Design review of a minibinder against a NIPSNAP domain

The target is a NIPSNAP domain-containing protein from Protostomia, and the sequence may cover only one domain of it.

Target sequence: MALSSKETVYEIQFHAVKPEYMEEYINQFSTFQQLMKEKDTGAELVGSFTVEIGDQDEAVHLWSYSGGYPVLNKANTIYRTDADFLEFRKKRNMMLRSRRNQILLAFSFWPPIQPREPSHIYELRTYTLKPGTMYEWGNCWAKGIKYRQYNNEPVAGFFSQIGDLSRCEHIWAYKDLQTRKETREAAWNRPGWDECVSYTVPLIRHMKSRILIPTPFSPLQ

Starting binder: GTRRRKVNVREGDITVYQLVRRYDEDENVERVAVLFRYRGKKYVVVVIIDADDPDGNLRPAWSLSDGVDDDLLERVAEIAREILRQ

Modelled complex:
């Protein structure tokens, strides 16, 4: 069975920002994301964040490309050749220490991404799995995700196609850190959650958590 | 692949109720999820067995649950080692 039933591809971007430029960087990215719409690139911003806890001085942006790789290719062609994007890149590159991205597919069993009222915090959980086990991970989580849903906490779940392979990105929303703690603890009172954990945890080679705060222009608030 | 062993091994205030083992041939280790109850709550920790030293001590790796300090982690790892010798 396919882990993803959608044609849409996603891109997650990690921008390591020089701390003295973070405010200017966010302002410039706000202008840039509007330019992506104005140039009809087909790219849609899904969420835009800064990292509050974890890899600080980092911005995380999630994009969707409905229609898949043809749309991504169109967006990349415009991005590489348009004079306004060339000017943006000159400014942005001065403000960054480094950047990474990945192309992802959404897990079919994750709830659709929905708009959110302010004010949420988000958690990005990154898992590097033993190669060849993504289907096992997906099958377990397809059965287990219900144990982690109380107030629409699951935002999105992805697995990598290009970039760091055998990698998952799960995004969760909470009111605050105390609510995160309580929600995660409550799952252990639901029969079946321990089984999901027991089959997924041995697949993990490495895991990381980031607490994310939406930027003012993020569609996910 | 994955090997599950349901158990009911109590030592003091710890009850280990499941072990789930997965061999990672690329890293030559076995990761073992150890599920246990402690003071009325359920927890999971991961311990690692080096395939090159299978009779050695299990190495605690991480906990996914709040409230597992180093002492508890080592106690659980010792119980898991005894179970796995069976």

The site is largely helical, with Trp188, Val197, Ser198, Tyr199, Val201, Pro202 and Leu203 beside the acidic Glu136, Asp194 and Glu195. Strands contribute Arg205 and Met207, and loops supply Lys130 and Ile204. The binder, 86 residues long, meets this surface mainly through its strands. Residues numbered above 100 belong to the target, and all others to the binder.

Every structure and effect on binding described here is a computed estimate, and none has been measured. Each mutant is compared with the baseline, the best design up to that point. Because edits come in groups, no outcome can be assigned to one alone.

Mutant 1. The pair p.Arg22Tyr/p.Arg39Lys ranks lower than the starting design, which remains the baseline. On the binder's third strand, Arg22 forms a salt bridge with the target's Glu136 and lies against Pro202 and Leu203. Tyrosine reaches Val201 and Pro202 but has no charge to offer Glu136, a plausible cost. Loop position 39 makes no lasting contact with either side chain.

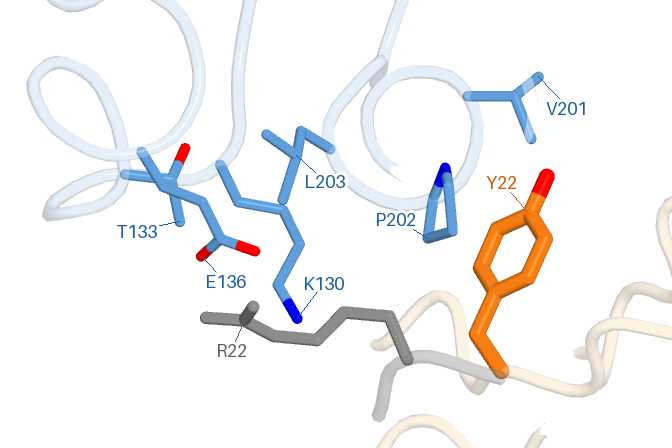
Close-up of p.Arg22Tyr with target Glu136, Val201, Pro202 and Leu203, showing the old side chain in gray, the new one in orange and target residues in blue. Throughout, dashed lines are the polar contacts of just the one model drawn; the text follows the consensus of the predictions, so the two can differ.

Mutant 2. With p.Asp24Ser/p.Glu25Ala, the predicted effect is negative. Asp24, on the third strand, pairs with the target's Arg205, and Glu25 in the following loop pairs with Lys130. Serine makes a hydrogen bond to Lys130, while alanine loses touch. The binder's Asp26 switches from Arg205 to Lys130, suggesting that too few acids remain to serve both basic residues.

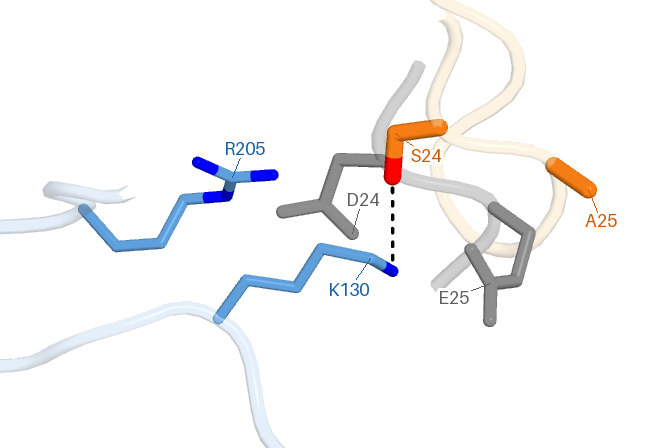
Close-up of p.Asp24Ser/p.Glu25Ala with target Lys130 and Arg205.

Mutant 3. The combination p.Lys42Asn/p.Trp62Ile underperforms in silico. Lys42, on the fifth strand, rests against the target's Trp188 and forms a salt bridge with Asp194; the shorter, neutral asparagine only grazes Trp188. On the sixth strand, isoleucine keeps the tryptophan's contact with Met207. The missing charge pair may matter, although the binder's Arg31 also loses its backbone hydrogen bonds to Pro202 and Ile204.

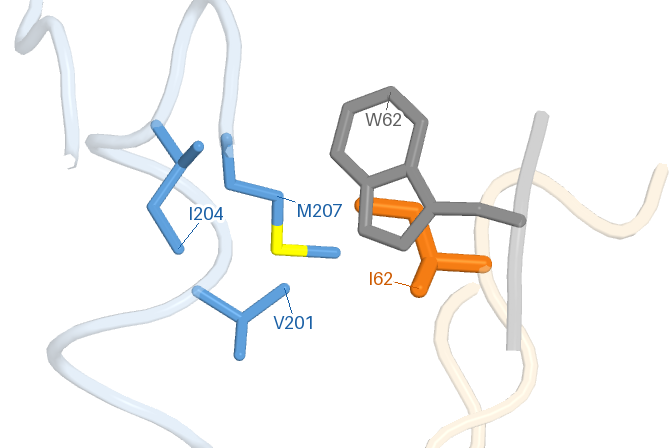
Close-up of p.Trp62Ile with target Val201, Ile204 and Met207.

Mutant 4. The design carrying p.Glu25Tyr/p.Val46Ile is inferior by the score. Tyrosine gives up the salt bridge to the target's Lys130, which Asp24 and Asp26 take over. On the fifth strand, isoleucine adds Pro202 to the valine's contact with Val201, but Arg31 again loses its backbone hydrogen bonds. The extra bulk may shift how the sheet sits.

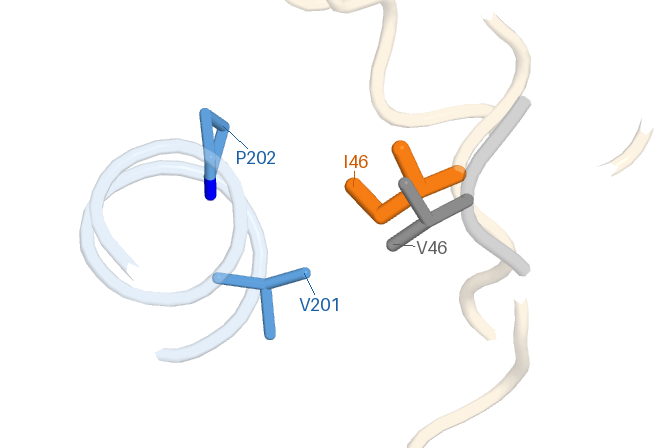
Close-up of p.Val46Ile with target Val201 and Pro202.

Mutant 5. Together, p.Thr2Val/p.Arg31Tyr/p.Lys42Phe are predicted to weaken binding greatly. The complex cannot be placed reliably, so only the old contacts can guide an explanation. Thr2, near the binder's N terminus, touches the target's Tyr199. Arg31, on the fourth strand, hydrogen-bonds to the backbone of Pro202 and Ile204, which tyrosine is unlikely to reproduce. Phenylalanine at 42 cannot form the salt bridge with Asp194.

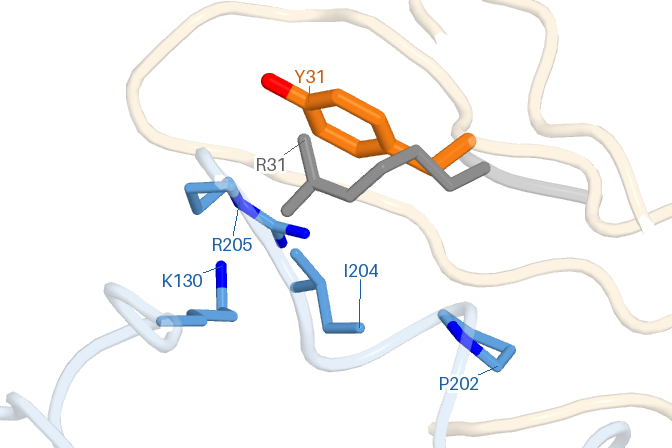
Close-up of p.Arg31Tyr with target Lys130, Pro202, Ile204 and Arg205.

Mutant 6. With p.Glu25Lys/p.Leu35Arg, the design ranks far lower, and its position on the target is uncertain. Lysine puts a positive charge where the binder had an acid paired with Lys130. Leu35, on the fourth strand, sits against Asp194 and Ser198. An arginine could in principle pair with that aspartate, but may be too long and polar for the space.

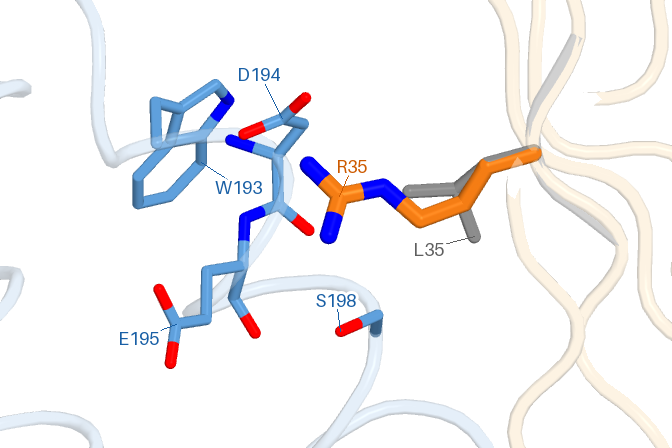
Close-up of p.Leu35Arg, overlaid on the baseline's pose, with target Asp194, Glu195 and Ser198.

Mutant 7. The predicted effect of p.Arg22Gln/p.Asp24Leu is strongly negative. Glutamine stays against the target's Pro202 and hydrogen-bonds to its backbone, but loses Glu136 and Leu203. Leucine keeps neither of the aspartate's partners, Lys130 and Arg205. Removing both charges from this end of the third strand probably costs much more than the new hydrogen bond returns.

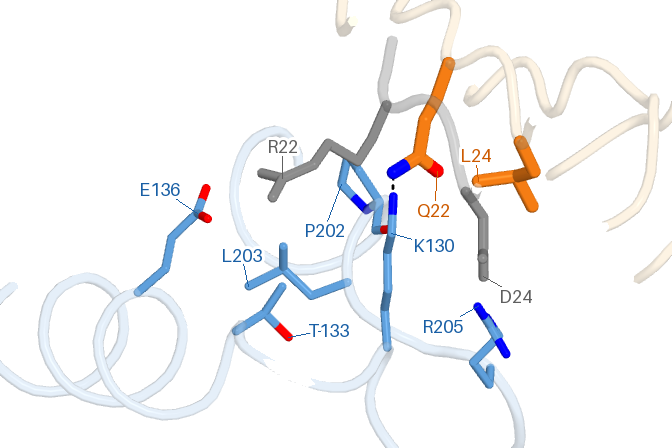
Close-up of p.Arg22Gln/p.Asp24Leu with target Lys130, Glu136, Pro202, Leu203 and Arg205.

Mutant 8. The pair p.Tyr17Arg/p.Asp24Gln underperforms badly in silico, leaving no dependable model of the complex. Tyr17, on the third strand, hydrogen-bonds to the target's Asp194, and a flexible arginine may not hold the same geometry despite its suitable charge. Glutamine at 24 stays polar but lacks the negative charge that pairs with Arg205.

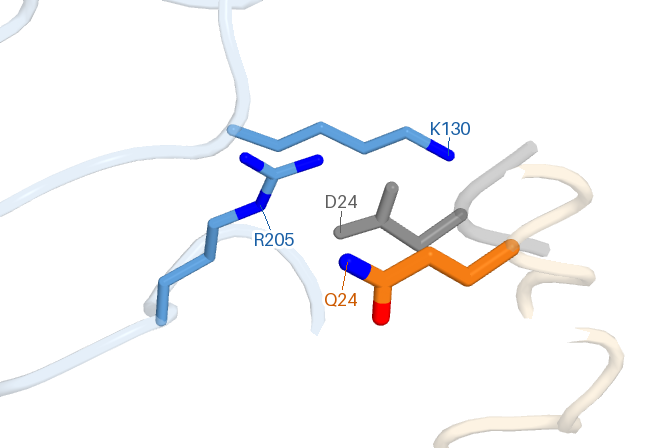
Close-up of p.Asp24Gln with target Lys130 and Arg205.

Mutant 9. Combining p.Arg22Ile/p.Glu27Tyr/p.Asp66Tyr gives a design that is far inferior by the score. Its binding mode is unresolved. Isoleucine cannot pair with the target's Glu136, and tyrosine cannot replace the salt bridge from the loop residue Glu27 to Arg205. Removing Asp66, in a later loop, might ease repulsion from Glu185, but any such benefit is hidden here.

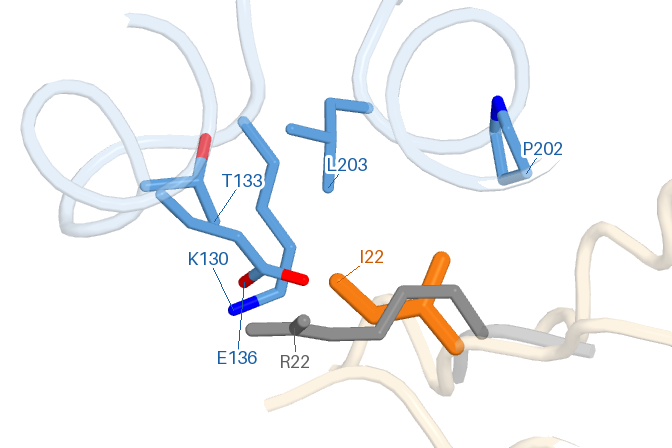
Close-up of p.Arg22Ile with target Glu136, Pro202 and Leu203.

Mutant 10. The edits p.Arg4Tyr/p.Arg22Ser are predicted to weaken binding. On the first strand, Arg4 has a salt bridge to the target's Glu195 and a hydrogen bond to Tyr199, whereas tyrosine simply leans against Tyr199. Serine at 22 retains only Pro202. The binder's Thr2 gains a hydrogen bond to Glu136, and its Tyr23 backbone gains one to Lys130, apparently without making up for the lost charge pairs.

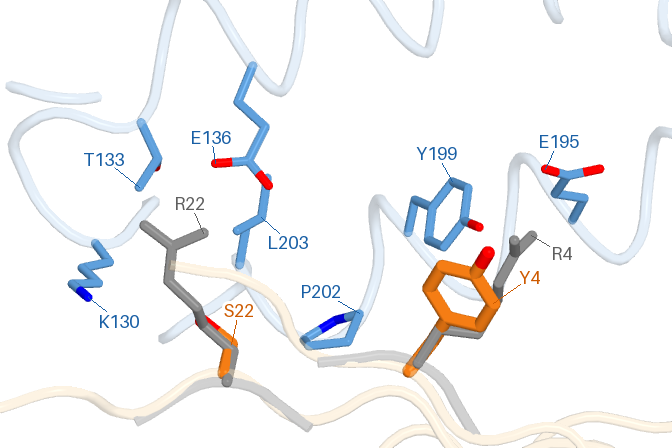
Close-up of p.Arg4Tyr/p.Arg22Ser with target Glu136, Glu195, Tyr199 and Pro202.

Mutant 11. The pair p.Ala61His/p.Leu64Ile outperforms the starting design in silico and becomes the baseline. In the loop after the sixth strand, isoleucine keeps the leucine's contacts with the target's Val201 and Met207 and adds Val197. Its branching may fit this nonpolar patch more closely. Histidine at strand position 61 just brushes Arg205, where alanine had no persistent contact.

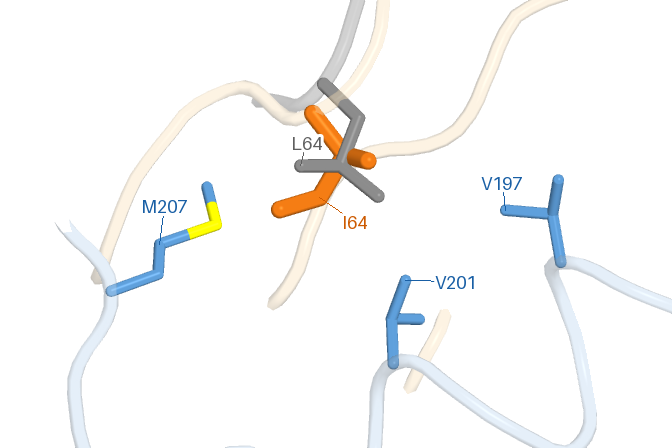
Close-up of p.Leu64Ile with target Val197, Val201 and Met207.

Mutant 12. With p.Gln18Asp/p.Val46Ala, the design ranks higher, and both edits are carried forward. Position 18, on the third strand, only skims the target's Ser198 before and after. Alanine at 46 has less contact with Val201, but the binder's Ala33 and Val44 now reach that residue, and Arg4 regains its salt bridge with Glu195. A smaller side chain may let the sheet settle closer, consistent with the lower rank of the Ile46 mutant.

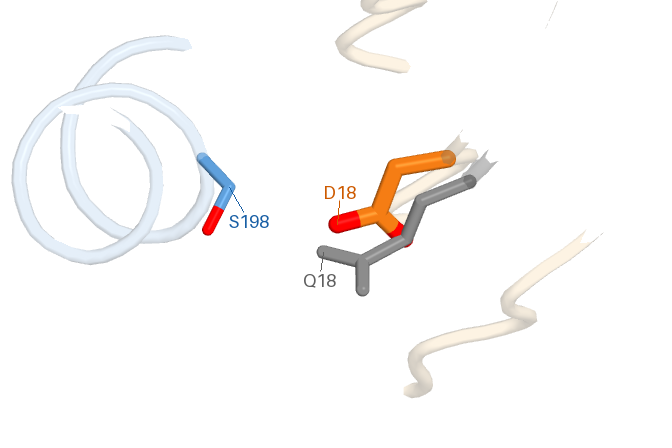
Close-up of p.Gln18Asp with target Ser198.

Mutant 13. The predicted effect of p.Lys6Arg/p.Val44Leu/p.Ala51Gly is positive, and all three enter the baseline. On the fifth strand, leucine keeps the valine's contacts with the target's Trp188, Val197 and Val201 and extends to Ser198, probably filling the space better. The binder's Ser65 now meets Trp188, while Lys42 loses that contact and Val20 leaves Pro202. Strand position 6 and loop position 51 never engage the target consistently, so contacts cannot explain any part they play.

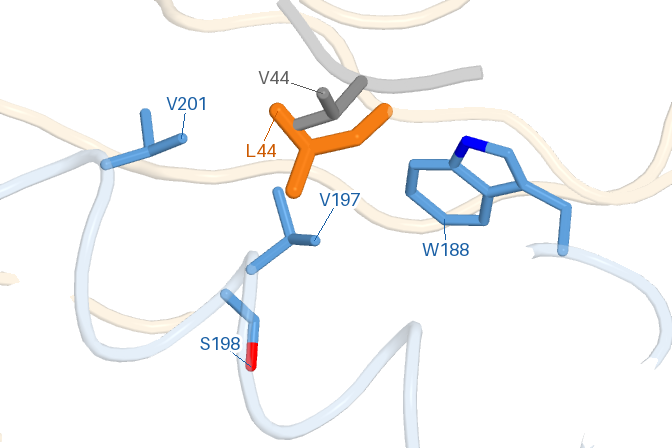
Close-up of p.Val44Leu with target Trp188, Val197, Ser198 and Val201.

Mutant 14. The set p.Arg22Lys/p.Glu27Arg/p.Leu44Asn ranks far below the new baseline and yields no trustworthy arrangement. Lysine keeps the charge at 22 but may not reach the target's Glu136 as arginine does. Arginine at 27 would face Arg205 with a like charge. Asparagine at 44 brings a polar amide to the hydrophobic surface of Trp188, Val197 and Val201, where burial is likely costly.

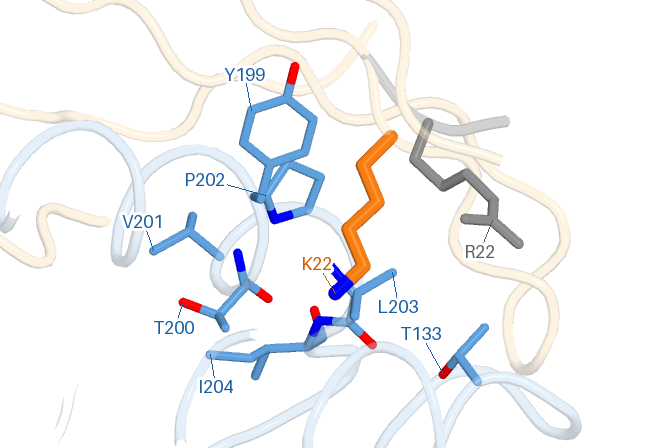
Close-up of p.Arg22Lys, overlaid on the baseline's pose, with target Thr133, Tyr199, Pro202 and Leu203.

Mutant 15. In silico, p.Arg4Ile/p.Glu27Gln/p.Leu35His underperforms by a wide margin. The new contacts are too uncertain to read. In this baseline, Arg4 only rests against the target's Tyr199, while Leu35 touches Trp188 as well as Asp194 and Ser198. A polar, rigid histidine may suit that space poorly, and glutamine at 27 lacks the charge for Arg205.

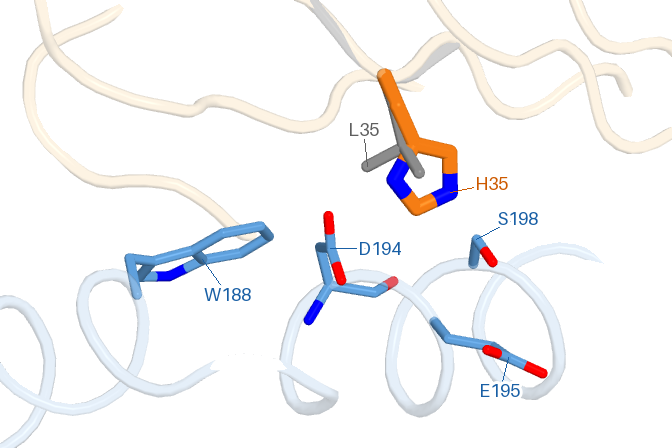
Close-up of p.Leu35His, overlaid on the baseline's pose, with target Trp188, Asp194 and Ser198.

Mutant 16. The edits p.Glu25Lys/p.Asp26Lys/p.Lys42Glu are predicted to weaken binding sharply, and the binder finds no well-defined position. Each reverses a charge in a salt bridge. The new loop lysines would face the target's Lys130 and Arg205, and the glutamate would face Asp194, so repulsion is the likely explanation.

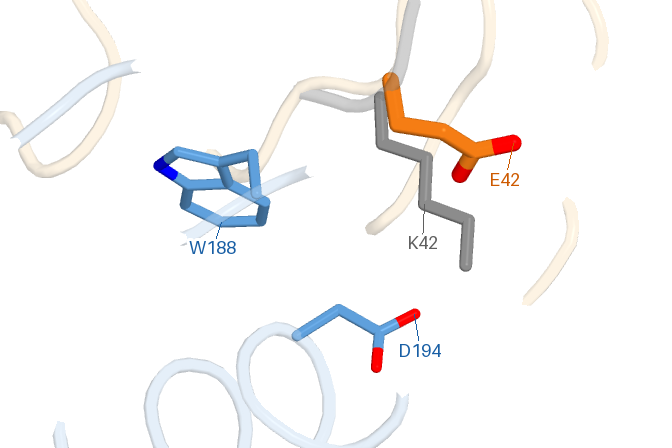
Close-up of p.Lys42Glu, overlaid on the baseline's pose, with target Trp188 and Asp194.

Mutant 17. By the score, p.Arg4Gln/p.Glu27Phe/p.Leu35Asp is markedly inferior. How it would sit on the target is unclear. Phenylalanine removes the acid facing Arg205, and aspartate replaces a nonpolar contact with a negative charge beside Asp194. Either could be costly, while the effect of glutamine on the contact with Tyr199 is unknown.

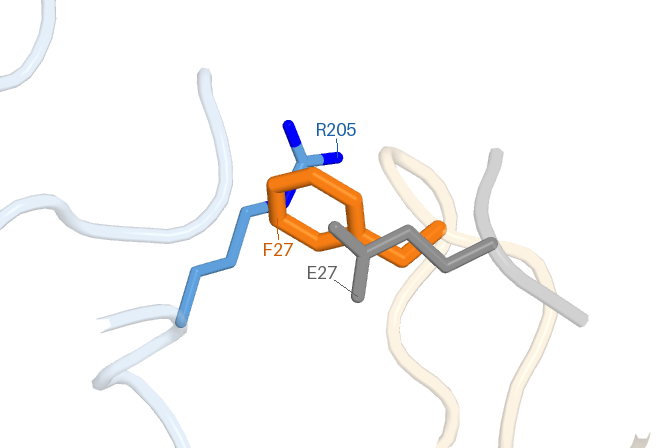
Close-up of p.Glu27Phe, overlaid on the baseline's pose, with target Arg205.

Mutant 18. With p.Thr2Tyr/p.Val20Leu/p.Tyr43Phe, the design ranks lower and the baseline stands. Tyrosine at 2 keeps the target's Tyr199, adds a hydrogen bond to its backbone and reaches Pro202. Leucine at strand position 20 retains Ser198 and Tyr199, and strand position 43 still only grazes Trp188. The binder's Arg22 loses Leu203 but also moves away from the like-charged Lys130. These contacts do not clearly explain the decline.

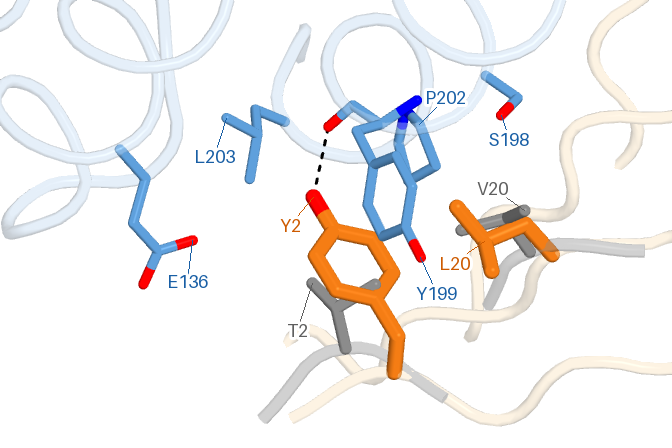
Close-up of p.Thr2Tyr/p.Val20Leu with target Glu136, Ser198, Tyr199 and Pro202.

The best design overall is mutant 13, which carries p.Lys6Arg/p.Gln18Asp/p.Val44Leu/p.Val46Ala/p.Ala51Gly/p.Ala61His/p.Leu64Ile. It ranks far higher than the starting design, and its interface is predicted with confidence.

Final binder: GTRRRRVNVREGDITVYDLVRRYDEDENVERVAVLFRYRGKKYLVAVIIDGDDPDGNLRPHWSISDGVDDDLLERVAEIAREILRQ

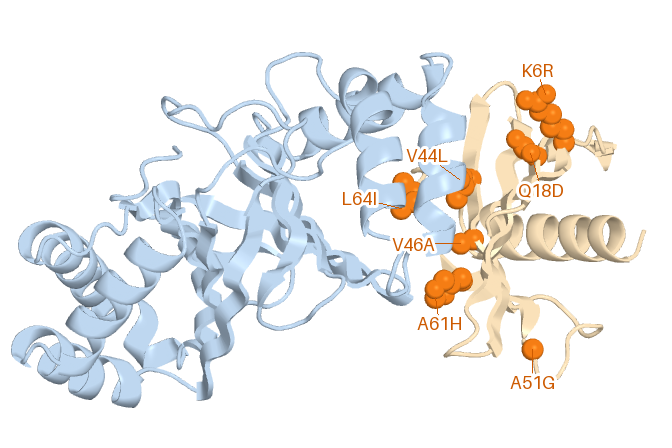
The whole final complex, with the target in pale blue, the binder in pale orange and side chains that differ from the start as orange spheres.

For this target, the predictions favor a closely fitted nonpolar center. The binder's Leu35, Leu44, Trp62 and Ile64 together cover the target's Trp188, Val197, Ser198, Val201 and Met207, with small alanines at 33 and 46. Bulk alone does not appear to help, and every mutant with a polar or charged replacement at 35 or 44 ranks far lower.

Around that center, the predictions favor matched charges and hydrogen bonds: acids at binder positions 24 to 27 for Lys130 and Arg205, Arg22 for Glu136, Lys42 and Tyr17 for Asp194, and Arg31 for the backbone of Pro202 and Ile204. These preferences are inferred from grouped edits, but every mutant that changes one of these residues ranks lower. The changes to avoid are neutralizing or reversing those charges and putting polar groups into the nonpolar center.